# A helical minibinder against a DUF4440 domain-containing protein

The starting design was an 80-residue minibinder that lay with its third helix along a DUF4440 domain-containing protein from Actinomycetota, touching mostly loops.

Target sequence: MRSTENEIRDLGARWADAEVRGDTEALDAMTTADFTLVGPLGFVLGKPQWLQRYRGGDLVTEKLDWTEVDVRDHGTAAVSVGVHTQEGTHQGNRVDGRFRVTHVFVRDDDRWLIAGIHLSPIGGPPPFARPEAPGR

Starting binder sequence: MTKEERLAALRKLRDALRELHANPDSDMDPEEYYKQIAAIKSALKKVEDGDEDANAEIDKLIEEIKEIANYLFSLLAAEP

Modelled complex:
Amino acid sequence: MRSTENEIRDLGARWADAEVRGDTEALDAMTTADFTLVGPLGFVLGKPQWLQRYRGGDLVTEKLDWTEVDVRDHGTAAVSVGVHTQEGTHQGNRVDGRFRVTHVFVRDDDRWLIAGIHLSPIGGPPPFARPEAPGR
Amino acid sequence: MTKEERLAALRKLRDALRELHANPDSDMDPEEYYKQIAAIKSALKKVEDGDEDANAEIDKLIEEIKEIANYLFSLLAAEP
């Protein structure tokens, strides 16, 4: 019998692979009908808007790692907090970054689905290049 | 990097910063935008003039602006 943590970690691995493949059918199947994502600037995407980013070819995820994952089991729901480290492009611009990510999971019969994702930046923006006196 | 590669990189970064500056949802500080545009223009002139003594400084500028642009675009990529 697999623990909830193992099931959630396996789901997260399949999700990351689906993102890298741009496999919107797999992403749709892993999420609830009312799935929402909150981006790091606070904008909220419903599932149609979220999936369209991959279908249009505007977003290409080249690598996605999910690390430092803490899973909290609440029976028919679970919450994880972890780190997404991503590399990719959006509309011709690099969008590599690290984000603190919360996932909310719900159990539907014998399987877990992702109901929501919330991303936050980790740290502030890098400073613009200033020539510091590097004598340090 | 060759002269041509430095020119292409600097022009690409100038255009990327202009895109971020024009986007009302970008979190780009306007004062920093104007500073970085001025630095890019100065670097373009030095490369065009063949000032090879400036190359190391220019290469550092290119990498630092790439990092900032990448951060800001990564925040915008999650918008509808």

On binder helix 3, Glu67, Ile68 and Tyr71 met the target's proline-rich loop from Pro125 to Phe128, which helix 2 also touched. Binder Asn70, Phe73, Ser74 and Ala77 followed the target segment from His90 to Asp96, while Leu75 sat against target Pro40, Leu41 and Phe99. The binder's tail, Glu79 and Pro80, rested on target Leu41, Phe43 and Leu45, and Glu19 of helix 1 hydrogen-bonded to target Asn93.

All structures and effects were computed rather than measured, with each effect taken from a comparison of predicted interface scores.

## Helix 1 and the end of helix 3

The first mutant, Ala16 to Gln in helix 1, was superior to the start by the score. Alanine had made no consistent contact, whereas glutamine hydrogen-bonded to target Asn93. Its longer side chain and amide tip probably suited this polar loop. The mutation was kept.

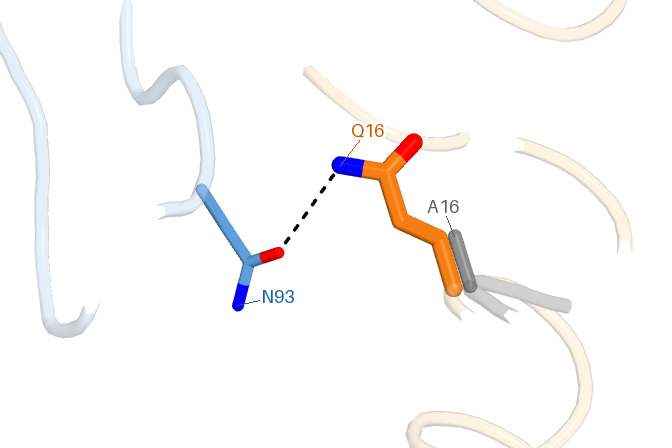
Ala16 to Gln beside target Asn93, with the old side chain in gray, the new one in orange and target residues in blue. Throughout, dashed lines are the polar contacts of just the one model drawn; the text goes by what most predictions agree on, which may be fewer bonds.

Leu75 to Val, in helix 3, scored far below the best design so far. Leucine had nestled against target Pro40, Leu41 and Pro121, and with valine the binder could not be placed reliably. Valine is shorter and less comfortable in a helix, and either property may have spoiled the fit to this nonpolar patch.

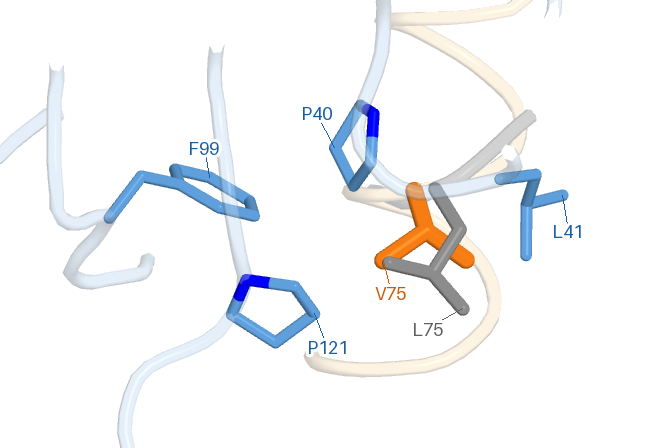
Leu75 to Val, with target Pro40, Leu41, Phe99 and Pro121.

Ala78 to Tyr, at the end of helix 3, was far superior by the score. Alanine had only grazed the surface around target Leu37, Gly39 and Pro40. Tyrosine lay against those residues, Arg53 and Leu119, and hydrogen-bonded to target Gln86. The ring apparently filled a largely nonpolar hollow while the hydroxyl found a polar partner. Tyr78 was carried forward with Gln16.

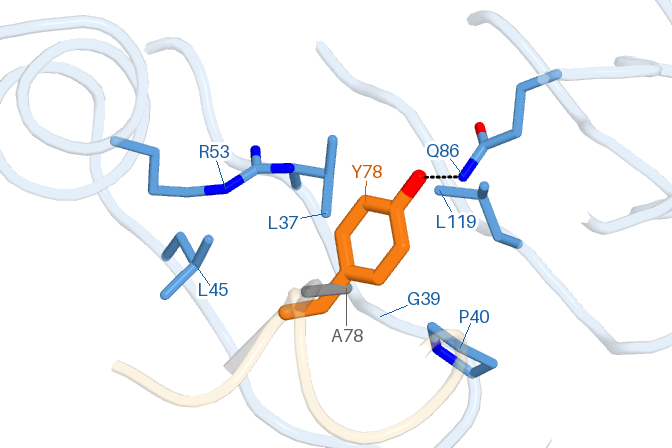
Ala78 to Tyr among target Leu37, Gly39, Pro40, Arg53, Gln86 and Leu119.

Changing Tyr78 to Gly gave a mutant far inferior to the best design so far. Glycine only brushed the hollow, the bond to target Gln86 disappeared, and the binder shifted. Binder Asp25, Glu79 and Pro80 all came off target Phe43. Glu79 gained a hydrogen bond to target Trp50 but also approached the like charge of binder Glu19. The rearrangement suggested that the ring had helped hold the binder in position.

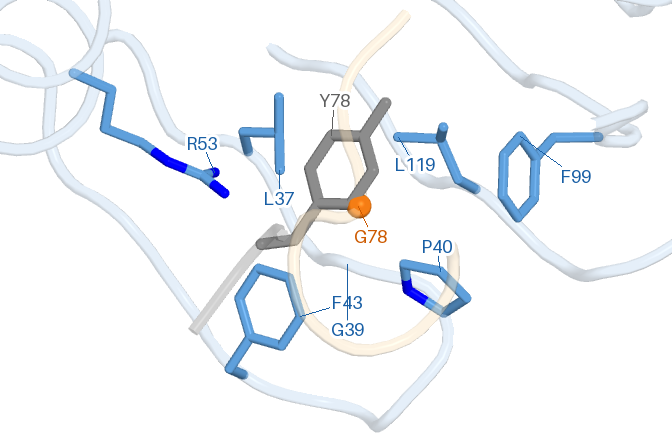
Tyr78 to Gly, with target Leu37, Gly39, Pro40, Phe43, Arg53 and Leu119.

Tyr78 to His was inferior by the score, so tyrosine stayed. Histidine still met target Leu37, Gly39, Pro40 and Leu119, but lost Arg53 and the bond to Gln86, and binder Pro80 left target Leu45. The smaller, more polar ring probably filled only part of the space.

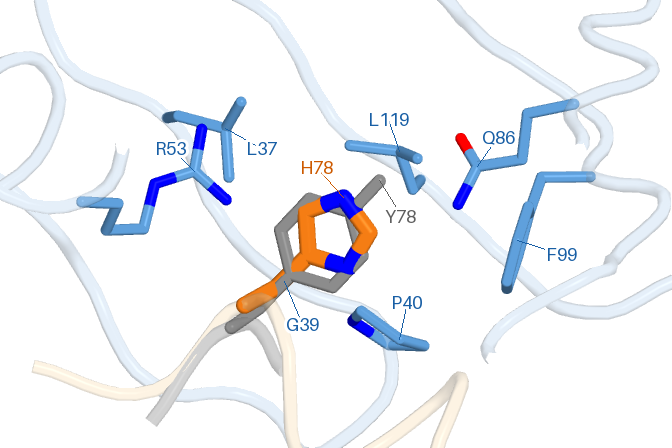
Tyr78 to His, with target Leu37, Gly39, Pro40, Arg53, Gln86 and Leu119.

With Leu76 to Pro, the score was far inferior. Leucine had touched target Leu41, and the mutant had no dependable placement. Proline lacks the backbone NH needed for helical hydrogen bonding, so distortion of helix 3 may have mattered more than the lost contact.

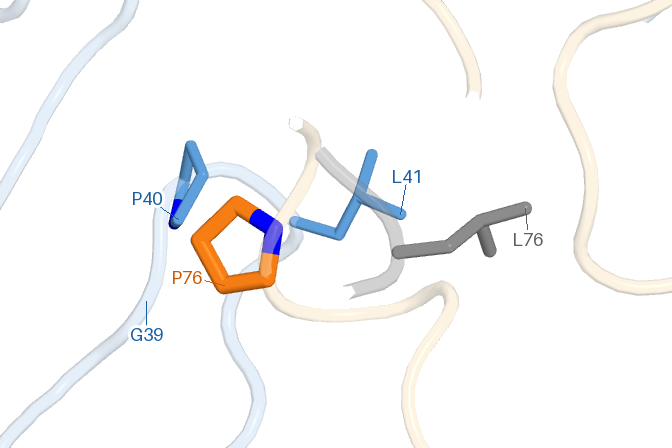
Leu76 to Pro, overlaid on the earlier design's pose, near target Gly39, Pro40 and Leu41.

## Helix 2, the middle of helix 3 and the tail

The next mutant combined Glu32 to Asp and Lys35 to Ala in helix 2 with Leu72 to Tyr in helix 3, and it was superior by the score. In the best design so far, none of the old side chains had held a steady contact. Now Asp32 formed a salt bridge with target Arg130, Ala35 sat against target Phe128 and Arg130, and Tyr72 met target Pro125. Binder Glu64 also reached target Phe128, and binder Asn70 reached target Val95.

Removing a positive charge near an arginine and offering an aromatic ring to a proline could both have helped, but their contributions were not separated. All three mutations were kept.

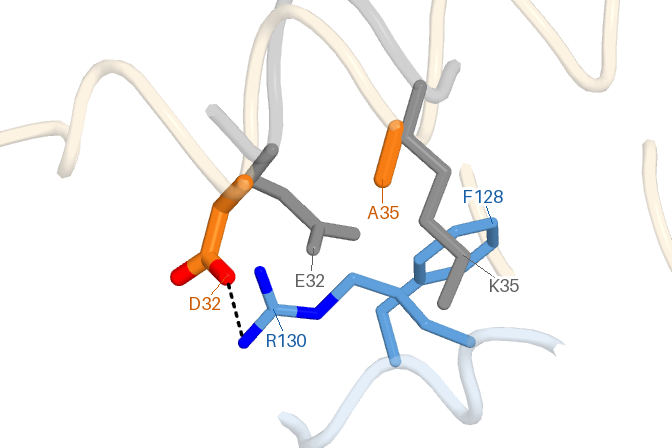
Glu32 to Asp and Lys35 to Ala, with target Phe128 and Arg130.

Phe73 to Tyr, in helix 3, left the score about level with the best design so far and was not kept. Either ring rested against target Asn93, and the added hydroxyl found no new partner.

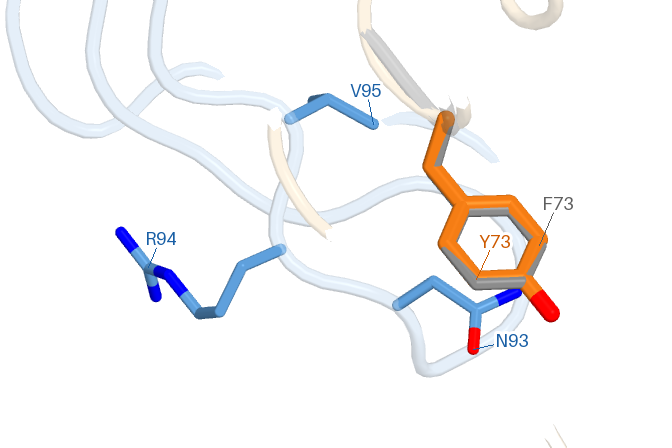
Phe73 to Tyr beside target Asn93, Arg94 and Val95.

Together, Tyr71 to His, Phe73 to Val and Glu79 to Phe were far inferior by the score. Tyr71 had covered target Gly124, Pro125 and Pro126, Phe73 had met target Asn93, and Glu79 had touched target Phe43. The mutant's position on the target was too uncertain to assign contacts. Shrinking two aromatic side chains on helix 3 was a plausible cause, although no single mutation could be blamed.

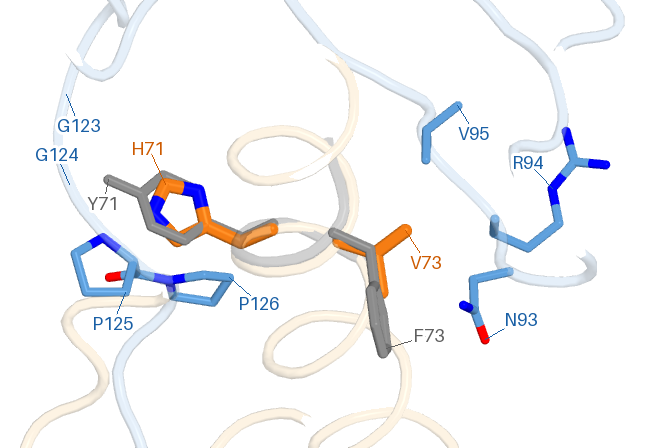
Tyr71 to His and Phe73 to Val, overlaid on the earlier design's pose, with target Asn93 to Val95 and Gly123 to Pro126.

At the binder's C-terminus, Pro80 to Leu proved inferior by the score. Proline had lain against target Phe43 and Leu45, while leucine kept Leu45 and exchanged Phe43 for Gln49. Proline rings often sit well on aromatic faces, so trading that contact for a polar neighbour may explain the drop.

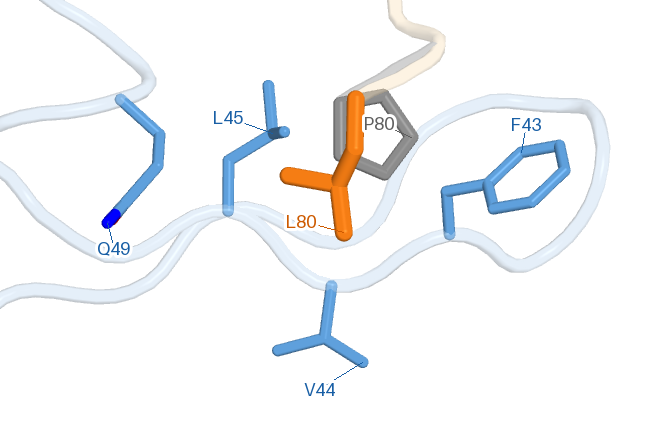
Pro80 to Leu, with target Phe43, Val44, Leu45 and Gln49.

## Along the face of helix 3 to the tail

The score for Asn70 to Phe was inferior to that of the best design so far. Asparagine had fitted against target Arg94, Val95 and Asp96, hydrogen-bonding to the backbone of the latter two. Phenylalanine still touched Arg94 and Asp96 but could not make those bonds. This stretch of exposed backbone seemed to favor an amide over nonpolar bulk.

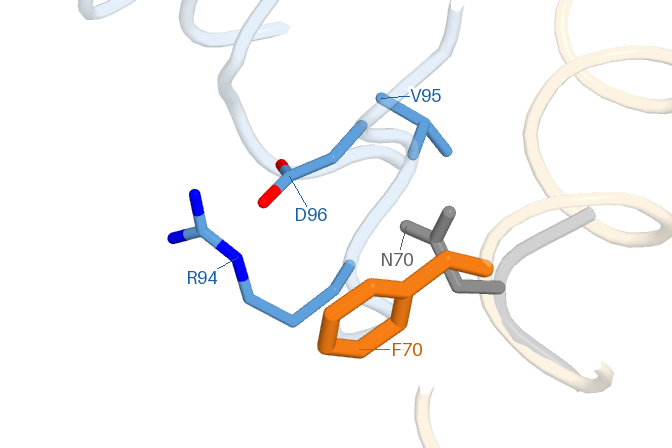
Asn70 to Phe beside target Arg94, Val95 and Asp96.

Ile68 to Tyr made no clear difference to the score, and isoleucine stayed. It had contacted target Pro126 and Phe128, whereas tyrosine met only Phe128. Contact between the aromatic rings may have made up for the loss.

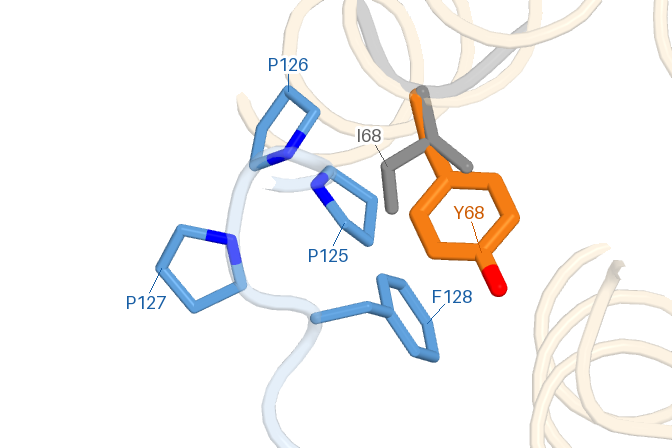
Ile68 to Tyr, with target Pro125, Pro126, Pro127 and Phe128.

Ala77 to Leu scored on a par with the best design so far and was not carried forward. Alanine had touched target His90, with a backbone hydrogen bond to target Arg53. Leucine reached target Leu59 and Val95 as well as His90, but binder Asn70 no longer leaned on Val95, nor binder Tyr78 on Arg53. The larger side chain seemed to gain contacts at its neighbours' expense.

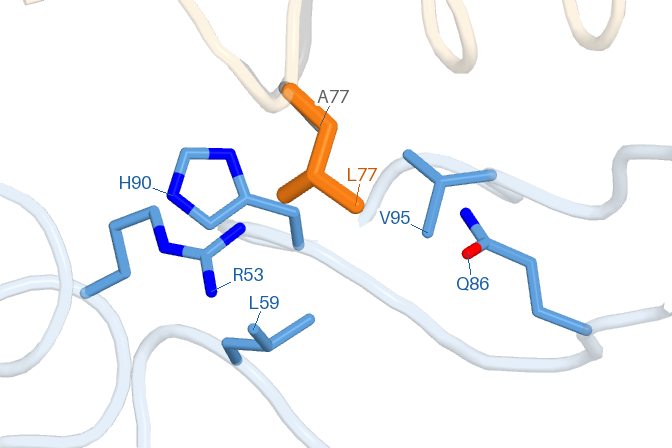
Ala77 to Leu among target Arg53, Leu59, Gln86, His90 and Val95.

After Glu67 to Val, the score was essentially unchanged, and glutamate was retained. Valine settled against target Pro126, which glutamate had only skimmed, but that added nonpolar contact apparently counted for little.

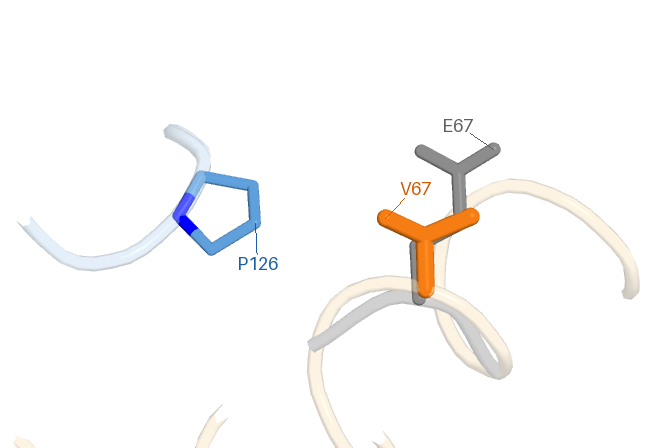
Glu67 to Val beside target Pro126.

In the tail, Glu79 to Met was neither superior nor inferior by the score, and it was not kept. Both side chains lay on target Phe43, suggesting that a flexible chain mattered more than charge. Nearby changes may have cancelled out: binder Ala77 and Tyr78 gained packing against target Val95 and Gln86, respectively, while binder Asn70 and Leu75 lost theirs against Val95 and Pro121.

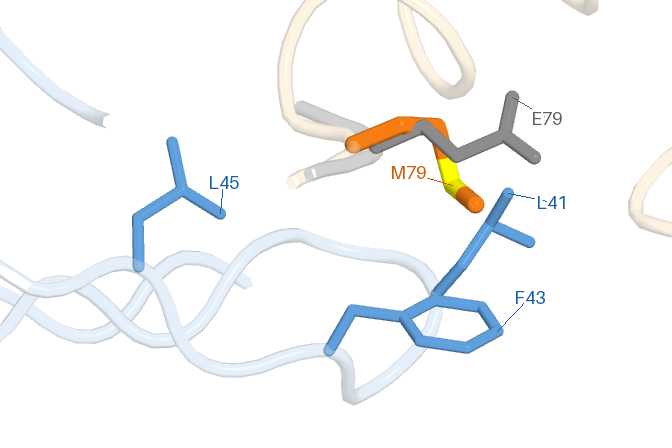
Glu79 to Met, with target Leu41, Phe43 and Leu45.

## Around target Phe128 and Arg130

A mutant carrying Asp32 to His in helix 2, with Glu64 to Phe and Phe73 to Lys in helix 3, was far inferior by the score. Position 32 gave up its salt bridge to target Arg130 and touched target Phe128 instead. Phe64 kept the Phe128 contact and added target Pro127, and Lys73 still met target Asn93. Losing the charge pair or the ring at position 73 could have been costly, but the combination left the cause open.

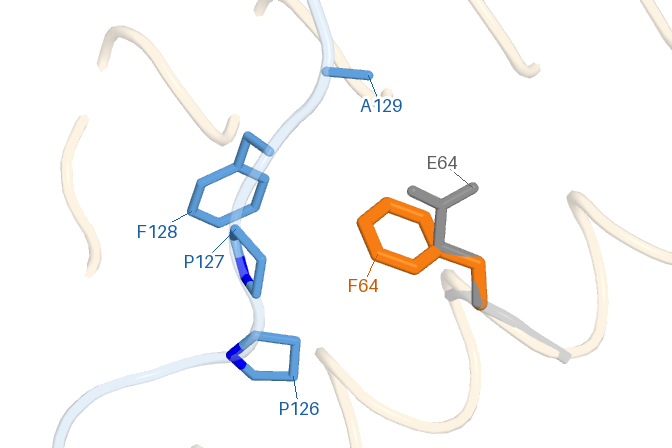
Glu64 to Phe, with target Pro126, Pro127, Phe128 and Ala129.

Glu31 to Lys in helix 2, combined with Glu64 to Gln and Ile68 to Tyr, roughly tied with the best design so far and was set aside. Glu31 had formed salt bridges with target Arg130 and Arg136, whereas lysine hardly reached Arg130. Gln64 drew back to a glancing contact with target Phe128 and Ala129, and Tyr68 again kept Phe128 but lost Pro126. The contacts did not explain why the score held.

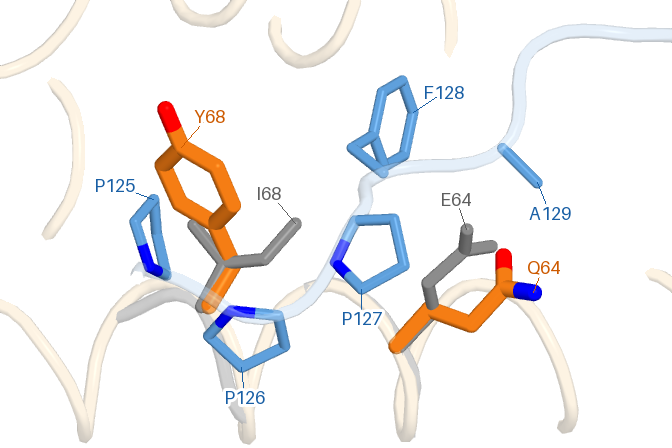
Ile68 to Tyr and Glu64 to Gln along target Pro125 to Ala129.

## Beside target Asp96 and Phe43

By the score, Asn70 to His in helix 3 was inferior. Histidine touched only target Arg94, losing the backbone bonds to Val95 and Asp96, and binder Glu64 came away from target Phe128. Since both histidine and phenylalanine fell short, the site probably depended on the size and geometry of asparagine's amide as well as its polarity.

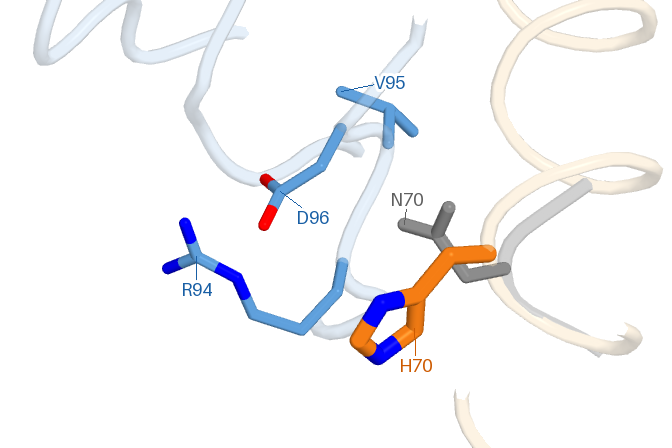
Asn70 to His beside target Arg94, Val95 and Asp96.

Glu79 to Trp, in the tail, also gave an inferior score. Tryptophan added target Leu41 to the existing Phe43 contact, and binder Tyr78 reached target Leu59. However, binder Asp25 left Phe43, binder Asn70 lost its packing against target Val95, and the backbone hydrogen bond between binder Ala77 and target Arg53 disappeared. Because methionine had been tolerated, bulk was a likelier cause than loss of charge.

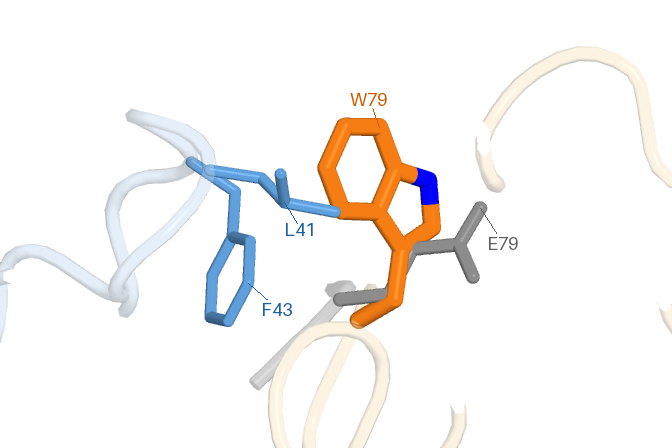
Glu79 to Trp, with target Leu41 and Phe43.

## The interface as a whole

The best design overall carried Ala16 to Gln, Glu32 to Asp, Lys35 to Ala, Leu72 to Tyr and Ala78 to Tyr. It was far superior to the start by the score, and its interface was predicted with confidence.

Final binder sequence: MTKEERLAALRKLRDQLRELHANPDSDMDPEDYYAQIAAIKSALKKVEDGDEDANAEIDKLIEEIKEIANYYFSLLAYEP

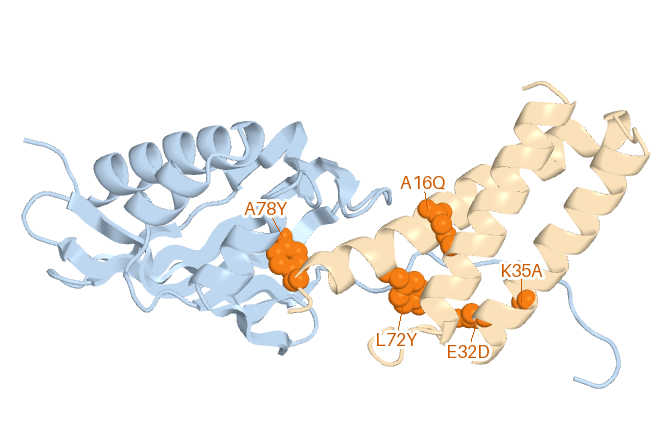
The whole final complex, with the target in pale blue, the binder in pale orange and side chains that differ from the start as orange spheres.

The predictions favored an unbroken helix 3 carrying tyrosine at binder position 78, to fill the hollow by target Leu37 and Leu119 and reach Gln86. On the same helix they favored leucine at 75 for the nonpolar patch around target Pro40, and asparagine at 70 for the backbone of target Val95 and Asp96. Around that core, they preferred binder Gln16 beside target Asn93, binder Pro80 on target Phe43 and Leu45, and, as a group, binder Asp32, Ala35 and Tyr72 along the target loop from Pro125 to Arg130. Large aromatic rings at binder positions 71 and 73 looked worth keeping, though they were removed only in combined mutants.

Binder positions 67, 68 and 77 tolerated the replacements tried without benefit, and 79 accepted either glutamate or methionine. The predictions argued against smaller side chains at 75 or 78, proline at 76, a ring at 70 and tryptophan at 79.